# A minibinder for SKA complex subunit 1: reading the interface

The surface this binder covers on SKA complex subunit 1, from Glires, has two adjoining parts. One is an exposed strand near the start of the target chain, whose backbone can pair with another strand. The other is the face of a helix, where hydrophobic side chains lie among histidines, arginines and a lysine. Every structure and every effect on binding described here comes from computation, with nothing measured.

The target sequence is: MKSRLTYCQINDIIKEINKAVVSKYKIMHQPKASMSSVKRNLYQRFINEETKDTKGHHFIVEADIKEFTALKVDKRFYVIMHILRHCHRLSEVRGGGLTRYVIT

The starting binder, 92 residues long, is: EEEEEPGIEDIPEEALESLLERFREKVLPPDTENEIVSVVLGEEEPDGIPVLLALEIHARIEGKLYDVKAYFYYDPEEEEYGIKIVKRPLPQ

The binder's first strand runs alongside the target's, with V37, V39 and L41 making backbone hydrogen bonds to target Y7, L5 and S3, respectively. Its first helix lays L16 and L20 against the target helix, while E13, E17 and R24 add polar contacts around target H82, R85 and H86. Each mutant below is made from the best design so far and compared with it. Mutations always refer to binder residues.

## The strand beside target Y7

The first mutant combines E35L and V39W, and it comes out far behind in the prediction. Both positions are in the binder's pairing strand. E35 originally rests against target Y7, while V39 bonds to the backbone of target L5 and tucks its side chain against target I10 and I83. The mutant cannot be placed reliably on the target, so its contacts are unknown. Tryptophan may be too bulky for the space valine fills, but this pair cannot separate that effect from the loss of the glutamate.

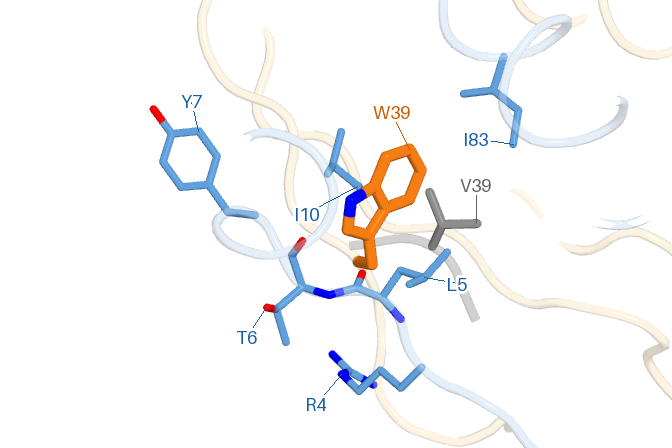
V39W is overlaid on the earlier design's pose near target L5, I10 and I83, with the old side chain in gray, the new one in orange and target residues in blue. The close-ups each come from a single predicted structure, whose polar contacts are dashed; the text follows the consensus of the predictions, so the two can differ.

With E35L alone, predicted affinity also falls sharply, and again no dependable complex emerges. This mutation is therefore enough to cause a large loss without the tryptophan. Leucine might seem a natural partner for the ring of target Y7, yet hydrophobicity is apparently not what this position needs. Glutamate's charge or its ability to accept hydrogen bonds may matter on this largely basic surface. The starting design stays in place.

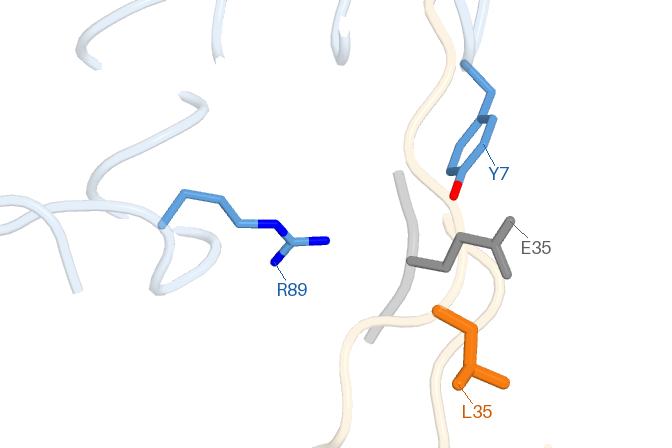
E35L is overlaid on the earlier design's pose beside target Y7 and R89.

## The helix, the loops and the rim of the interface

G7S leaves predicted affinity about where it was. The position lies in the binder's opening loop, and neither glycine nor serine makes lasting contact with the target. Elsewhere, binder R24 stops leaning on target H88, at no evident cost. The loop seems to tolerate a small polar side chain here, but the mutation offers no gain and is not kept.

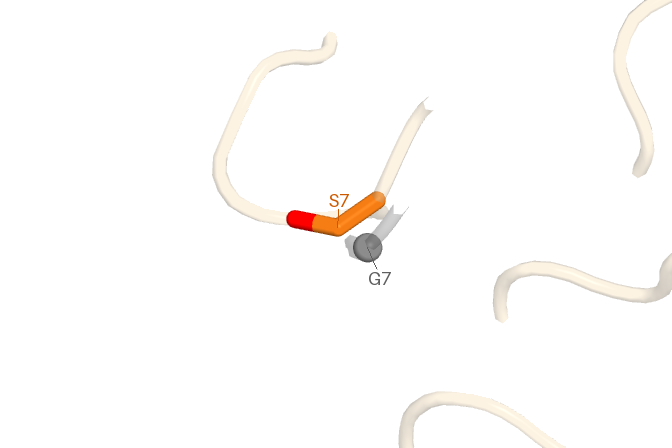
The close-up shows G7S, with no target residue near enough to draw.

Pairing L20I with E43F is expected to reduce affinity greatly. L20 sits in the binder helix against target H82, I83 and H86, whereas E43, in the loop after the pairing strand, only grazes target K2. The model gives no trustworthy arrangement for this mutant. One mutation reshapes a central hydrophobic contact and the other puts an aromatic ring in place of an acid near a lysine, so either could contribute.

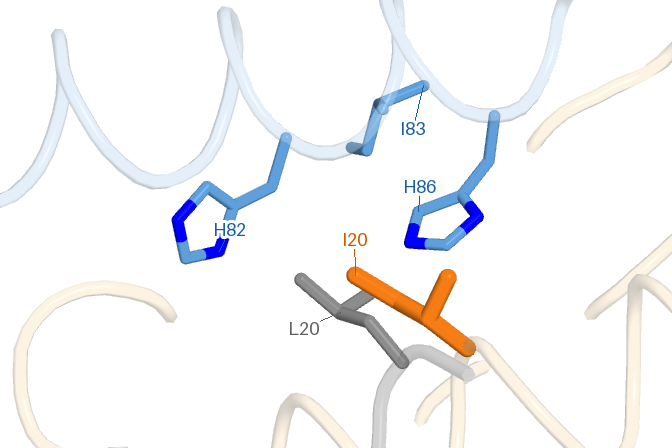
L20I is shown with target H82, I83 and H86.

The mutant carrying T32H and S38D ranks much lower. Both original residues are marginal to the interface: T32, in a loop, brushes target H88, and S38, in the pairing strand, brushes target R4 and L5. With no credible placement of the mutant, the contacts cannot explain the loss. Aspartate is generally a poor strand former, which might outweigh any attraction to target R4, but the histidine could also be responsible.

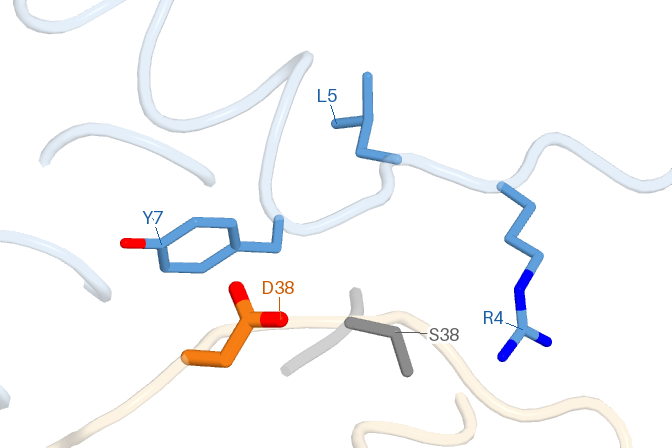
S38D is overlaid on the earlier design's pose near target R4, L5 and Y7.

E17W is predicted to be very harmful. From the binder helix, E17 hydrogen-bonds to target H82 and H86 and forms a salt bridge with target R85. Tryptophan lies against R85 and H86 but keeps none of those bonds. Binder R24 also loses its hydrogen bond to target H86 and its contact with H88. The likely lesson is that this cluster of polar target side chains needs a charged, hydrogen-bonding partner, and that covering it with a large ring is a poor substitute.

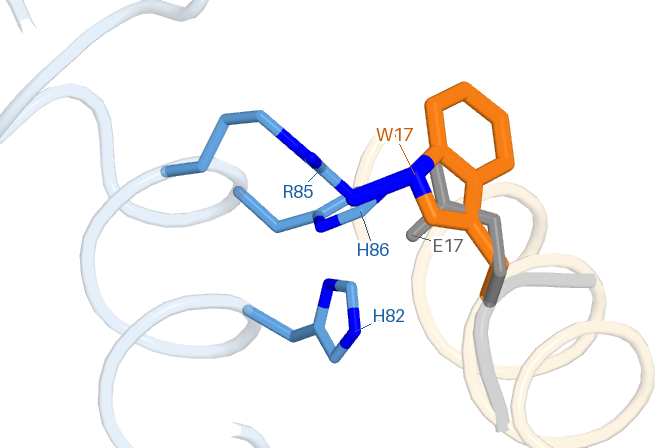
E17W is shown beside target H82, R85 and H86.

Together, N34F and E35R bring a steep fall in predicted affinity. At the start of the pairing strand, N34 hydrogen-bonds to the backbone of target C87 and to target R89. Phenylalanine merely rests on C87, while the new arginine touches target Y7 as the glutamate did. Binder L28 also lets go of target C87 and H88, and binder V39 of target I10. The lost hydrogen bonds are a plausible cause, as is a positive charge introduced near target R89, and this mutant cannot tell them apart.

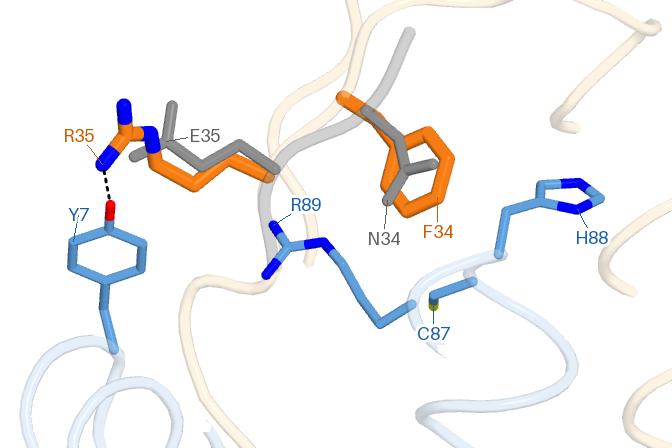
N34F and E35R are shown with target Y7, C87, H88 and R89.

E9V puts the design far behind in the prediction. E9 belongs to the binder's opening loop and lies against target K75, and the valine mutant has no convincing bound arrangement. An acid may suit the positive neighborhood of target K75 and R76 better than a short hydrophobic group does. Still, so modest a contact does not readily account for so large a drop.

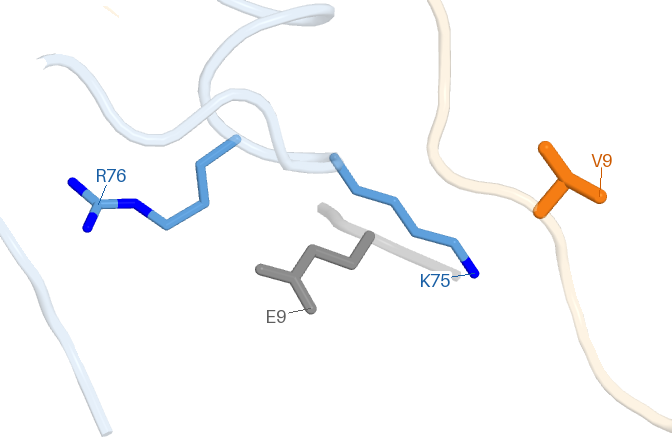
E9V is overlaid on the earlier design's pose near target K75 and R76.

E80D is predicted to be harmless, ranking about level with the best design so far. The position is in the binder's fourth strand, where neither acid holds a contact with the target. Shortening the side chain while preserving its charge seems to matter little here, and the mutation is not carried forward.

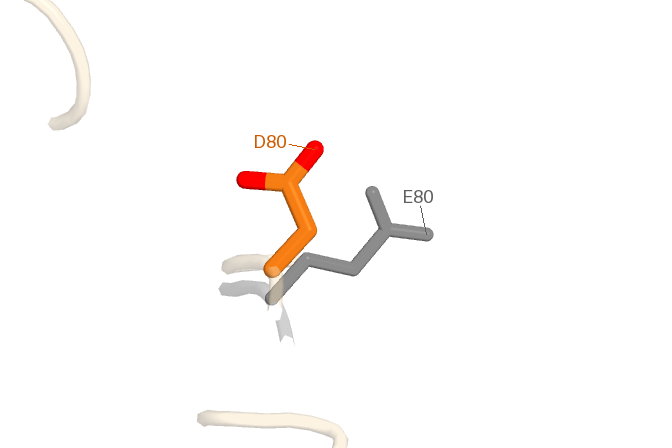
The close-up shows E80D, which has no target residue close enough to include.

On its own, L20I ranks far lower. Isoleucine touches the same target residues as leucine, H82, I83 and H86, but the binder settles in a different position. Binder F23 now reaches target C87 and binder L28 leans on target H88, while E13 loses its hold on target H82 and E17 its salt bridge with target R85. Isoleucine branches closer to the backbone than leucine, which probably changes how the two helices seat against each other. A residue can keep all its partners and still disturb the contacts around it. The starting design remains the best design so far.

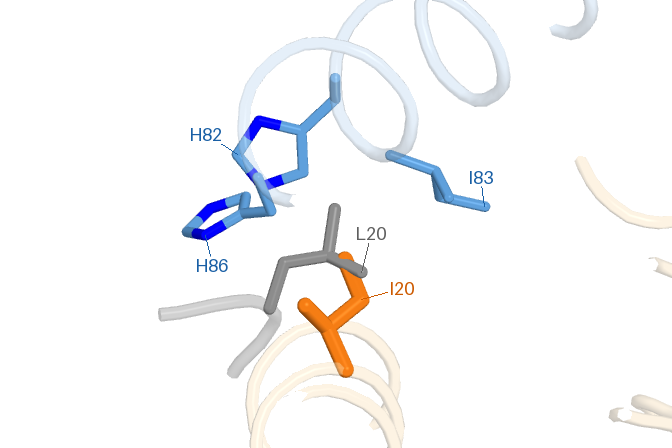
The single mutation L20I is shown against target H82, I83 and H86.

## The strand between target Y7 and R89

The combination of I36L and E44D comes out behind in the prediction. I36 reaches from the pairing strand to target I10, C87 and R89. Leucine keeps I10 but exchanges the others for target I83. In the loop beyond the strand, D44 forms a salt bridge with target K2, which E44 only skimmed. Meanwhile binder N34 loses its hydrogen bonds to target R89, and binder V39 its contact with target I10. The new salt bridge apparently does not make up for the loosening around R89.

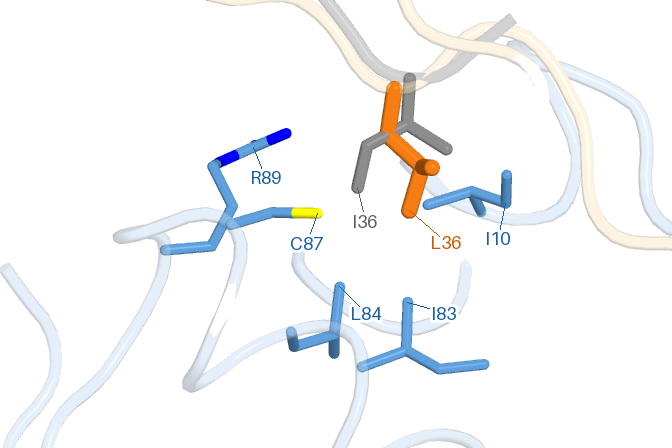
I36L is shown among target I10, I83, L84, C87 and R89.

Predicted affinity also falls when E13D accompanies I36L. Leucine again touches target I10 and I83 and leaves C87 and R89. In the binder helix, the shorter D13 gives up the hydrogen bond and close contact that E13 has with target H82, and only grazes target K75. Binder E35 gains a hydrogen bond to target Y7, while binder R24 parts from target H88. The same rearrangement in two lower-ranking mutants suggests that isoleucine fits position 36 better, though I36L is never tested alone.

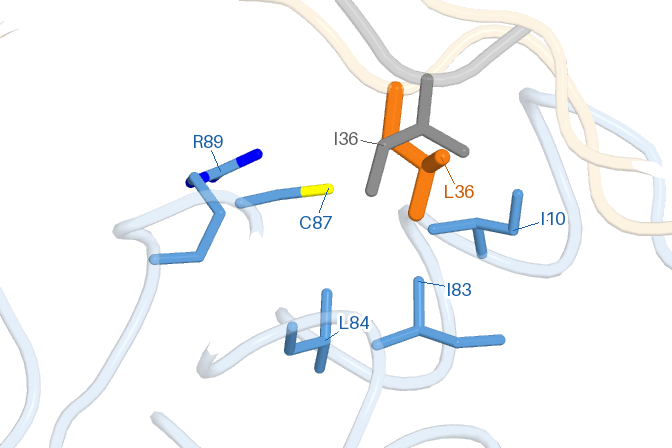
I36L, here from the mutant that includes E13D, is shown with target I10, I83, C87 and R89.

E35A is expected to reduce affinity severely. Alanine removes most of the side chain that lay against target Y7, and the binder can no longer be positioned with any certainty. Since both the small alanine and the larger leucine fare badly here, size alone is an unlikely explanation. The carboxylate is the more probable requirement, although the starting contact with Y7 does not show why it should matter so much.

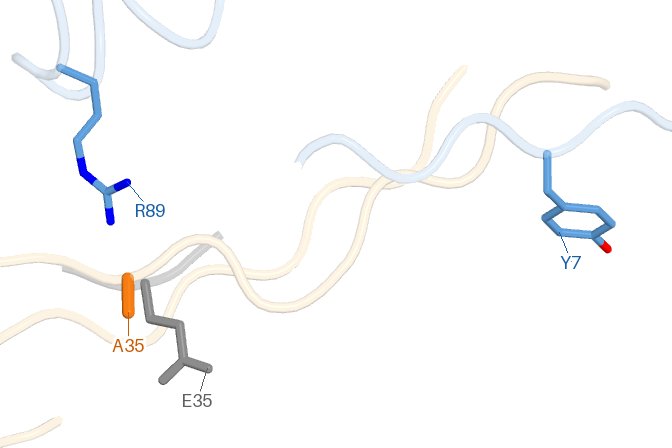
E35A is shown near target Y7 and R89.

V37A makes no appreciable difference to the prediction. This strand residue hydrogen-bonds to target Y7 through its backbone, and alanine does so just as valine did. That probably explains why a smaller side chain is tolerated here, only two positions from the sensitive E35. The mutation is not adopted.

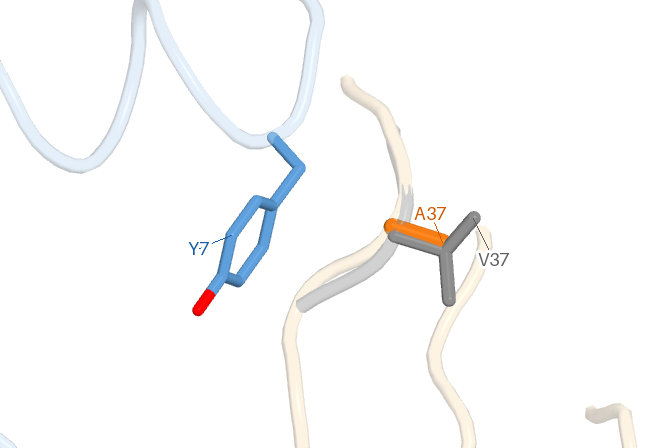
V37A is shown next to target Y7.

## The hydrophobic patch around target L5

With V39I, predicted affinity rises. Isoleucine preserves valine's backbone hydrogen bond to target L5 and its contacts with target I10 and I83, and it adds side-chain contact with L5. It has the same strand-favoring branch as valine plus one more carbon, which appears to fill a little spare room between the target's strand and helix. This mutant becomes the best design so far, and V39I is carried forward.

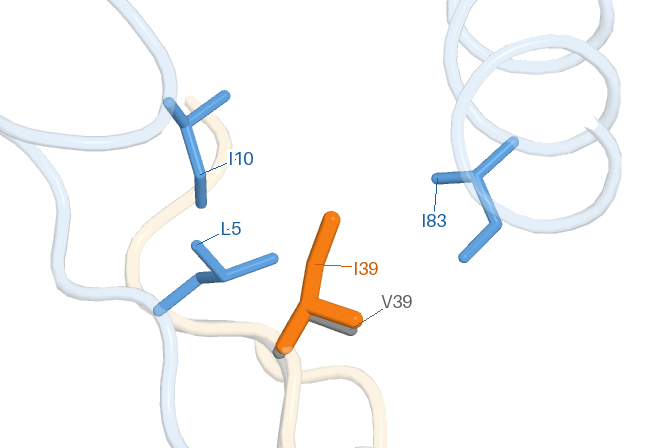
V39I is shown among target L5, I10 and I83.

Introducing I39N and E43P into that design sends it far down the ranking. Asparagine retains only the contact with target I10, losing I83 and L5, including the backbone bond. P43 makes no lasting contact where E43 brushed target K2. The binder moves on the target, and its E17 no longer bonds to target H82, nor its N34 to target R89. A polar amide probably suits this hydrophobic site poorly, though proline may also constrain the neighboring loop. Neither mutation is kept.

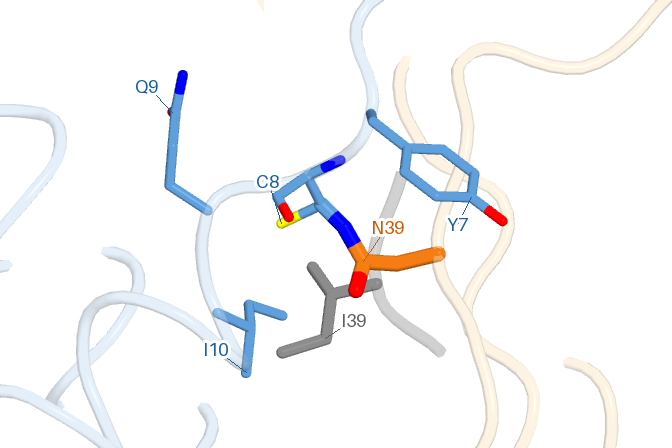
I39N is shown near target Y7, C8, Q9 and I10, with the earlier binder overlaid on the new pose.

E17D with N34Y is predicted to be strongly harmful. The shorter D17 keeps the hydrogen bond to target H82 and the salt bridge with R85, but misses H86. Y34 lies against target C87 and H88 and hydrogen-bonds to them, yet lacks asparagine's bonds to target R89. Binder I36 also loses target R89, and binder I39 loses its side-chain contact with target L5. Both mutants with an aromatic residue at position 34 give up the R89 bonds, which suggests these are hard to replace, although each carries a second mutation.

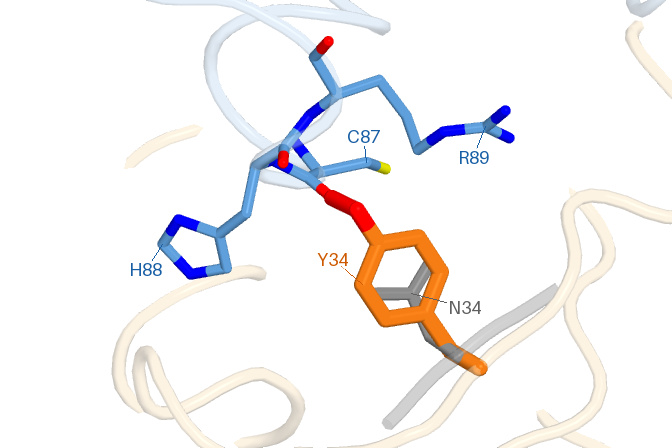
N34Y is shown beside target C87, H88 and R89.

The mutant with I8L and L41F comes out ahead in the prediction. In the pairing strand, L41 bonds to the backbone of target S3 and touches target R76. Phenylalanine keeps both and also spreads over target L5, V79 and I80. In the opening loop, L8 gives up the contact that I8 had with target V79. Binder E9 also leaves target K75, and binder L53 leaves target I83. The ring's broader hydrophobic coverage is the likeliest source of the gain, but the two mutations are not tested separately. Both are carried forward.

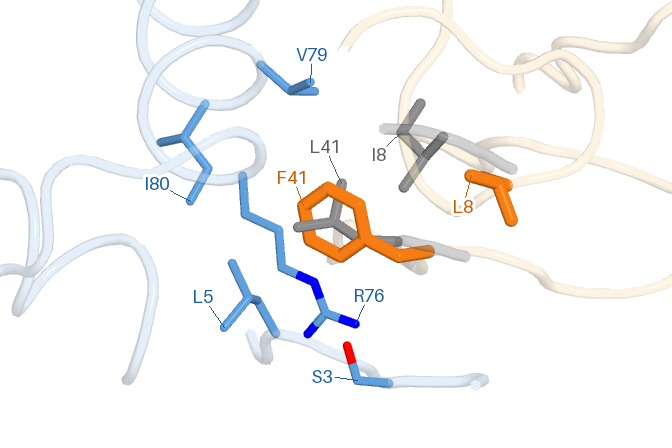
L41F and I8L are shown with target S3, L5, R76, V79 and I80.

## The interface as a whole

The best design overall carries I8L, V39I and L41F. Its predicted affinity is far higher than that of the starting design, and its interface is modelled with confidence.

Its sequence is: EEEEEPGLEDIPEEALESLLERFREKVLPPDTENEIVSIVFGEEEPDGIPVLLALEIHARIEGKLYDVKAYFYYDPEEEEYGIKIVKRPLPQ

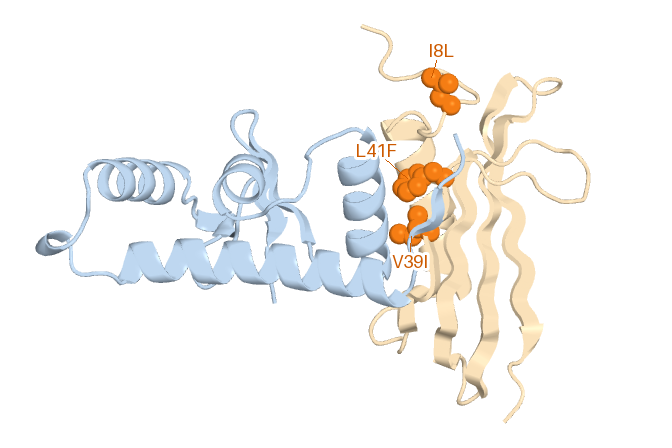
The whole final complex is shown with the target in pale blue, the binder in pale orange and the side chains that differ from the start as orange spheres.

The predictions favor a binder strand that pairs with target S3, L5 and Y7 and fills the adjoining hydrophobic patch. Isoleucine suits binder position 39, against target L5, I10 and I83, and phenylalanine appears to suit position 41, against target L5, R76, V79 and I80. Position 37 works through its backbone and accepts valine or alanine. Toward target Y7, C87 and R89, the preferred binder residues are a hydrogen-bonding asparagine at 34, glutamate at 35 and probably isoleucine at 36.

Along the target helix, the predictions favor leucine at binder position 20, with L16 beside it covering target V79 and H82. Glutamate at 17 bridges target H82, R85 and H86, and binder E13 rests on target H82 and, in the final model, forms a salt bridge with target R94.

The clearest things to avoid are hydrophobic replacements for the binder glutamates at 9, 17 and 35, and isoleucine at 20. Aromatic residues at 34 and very bulky or polar ones at 39 also look unfavorable, though that evidence comes only from double mutants. In these predictions, the target rewards fuller packing where its surface is already hydrophobic, provided the polar contacts around H82, R85, H86 and R89 stay in place.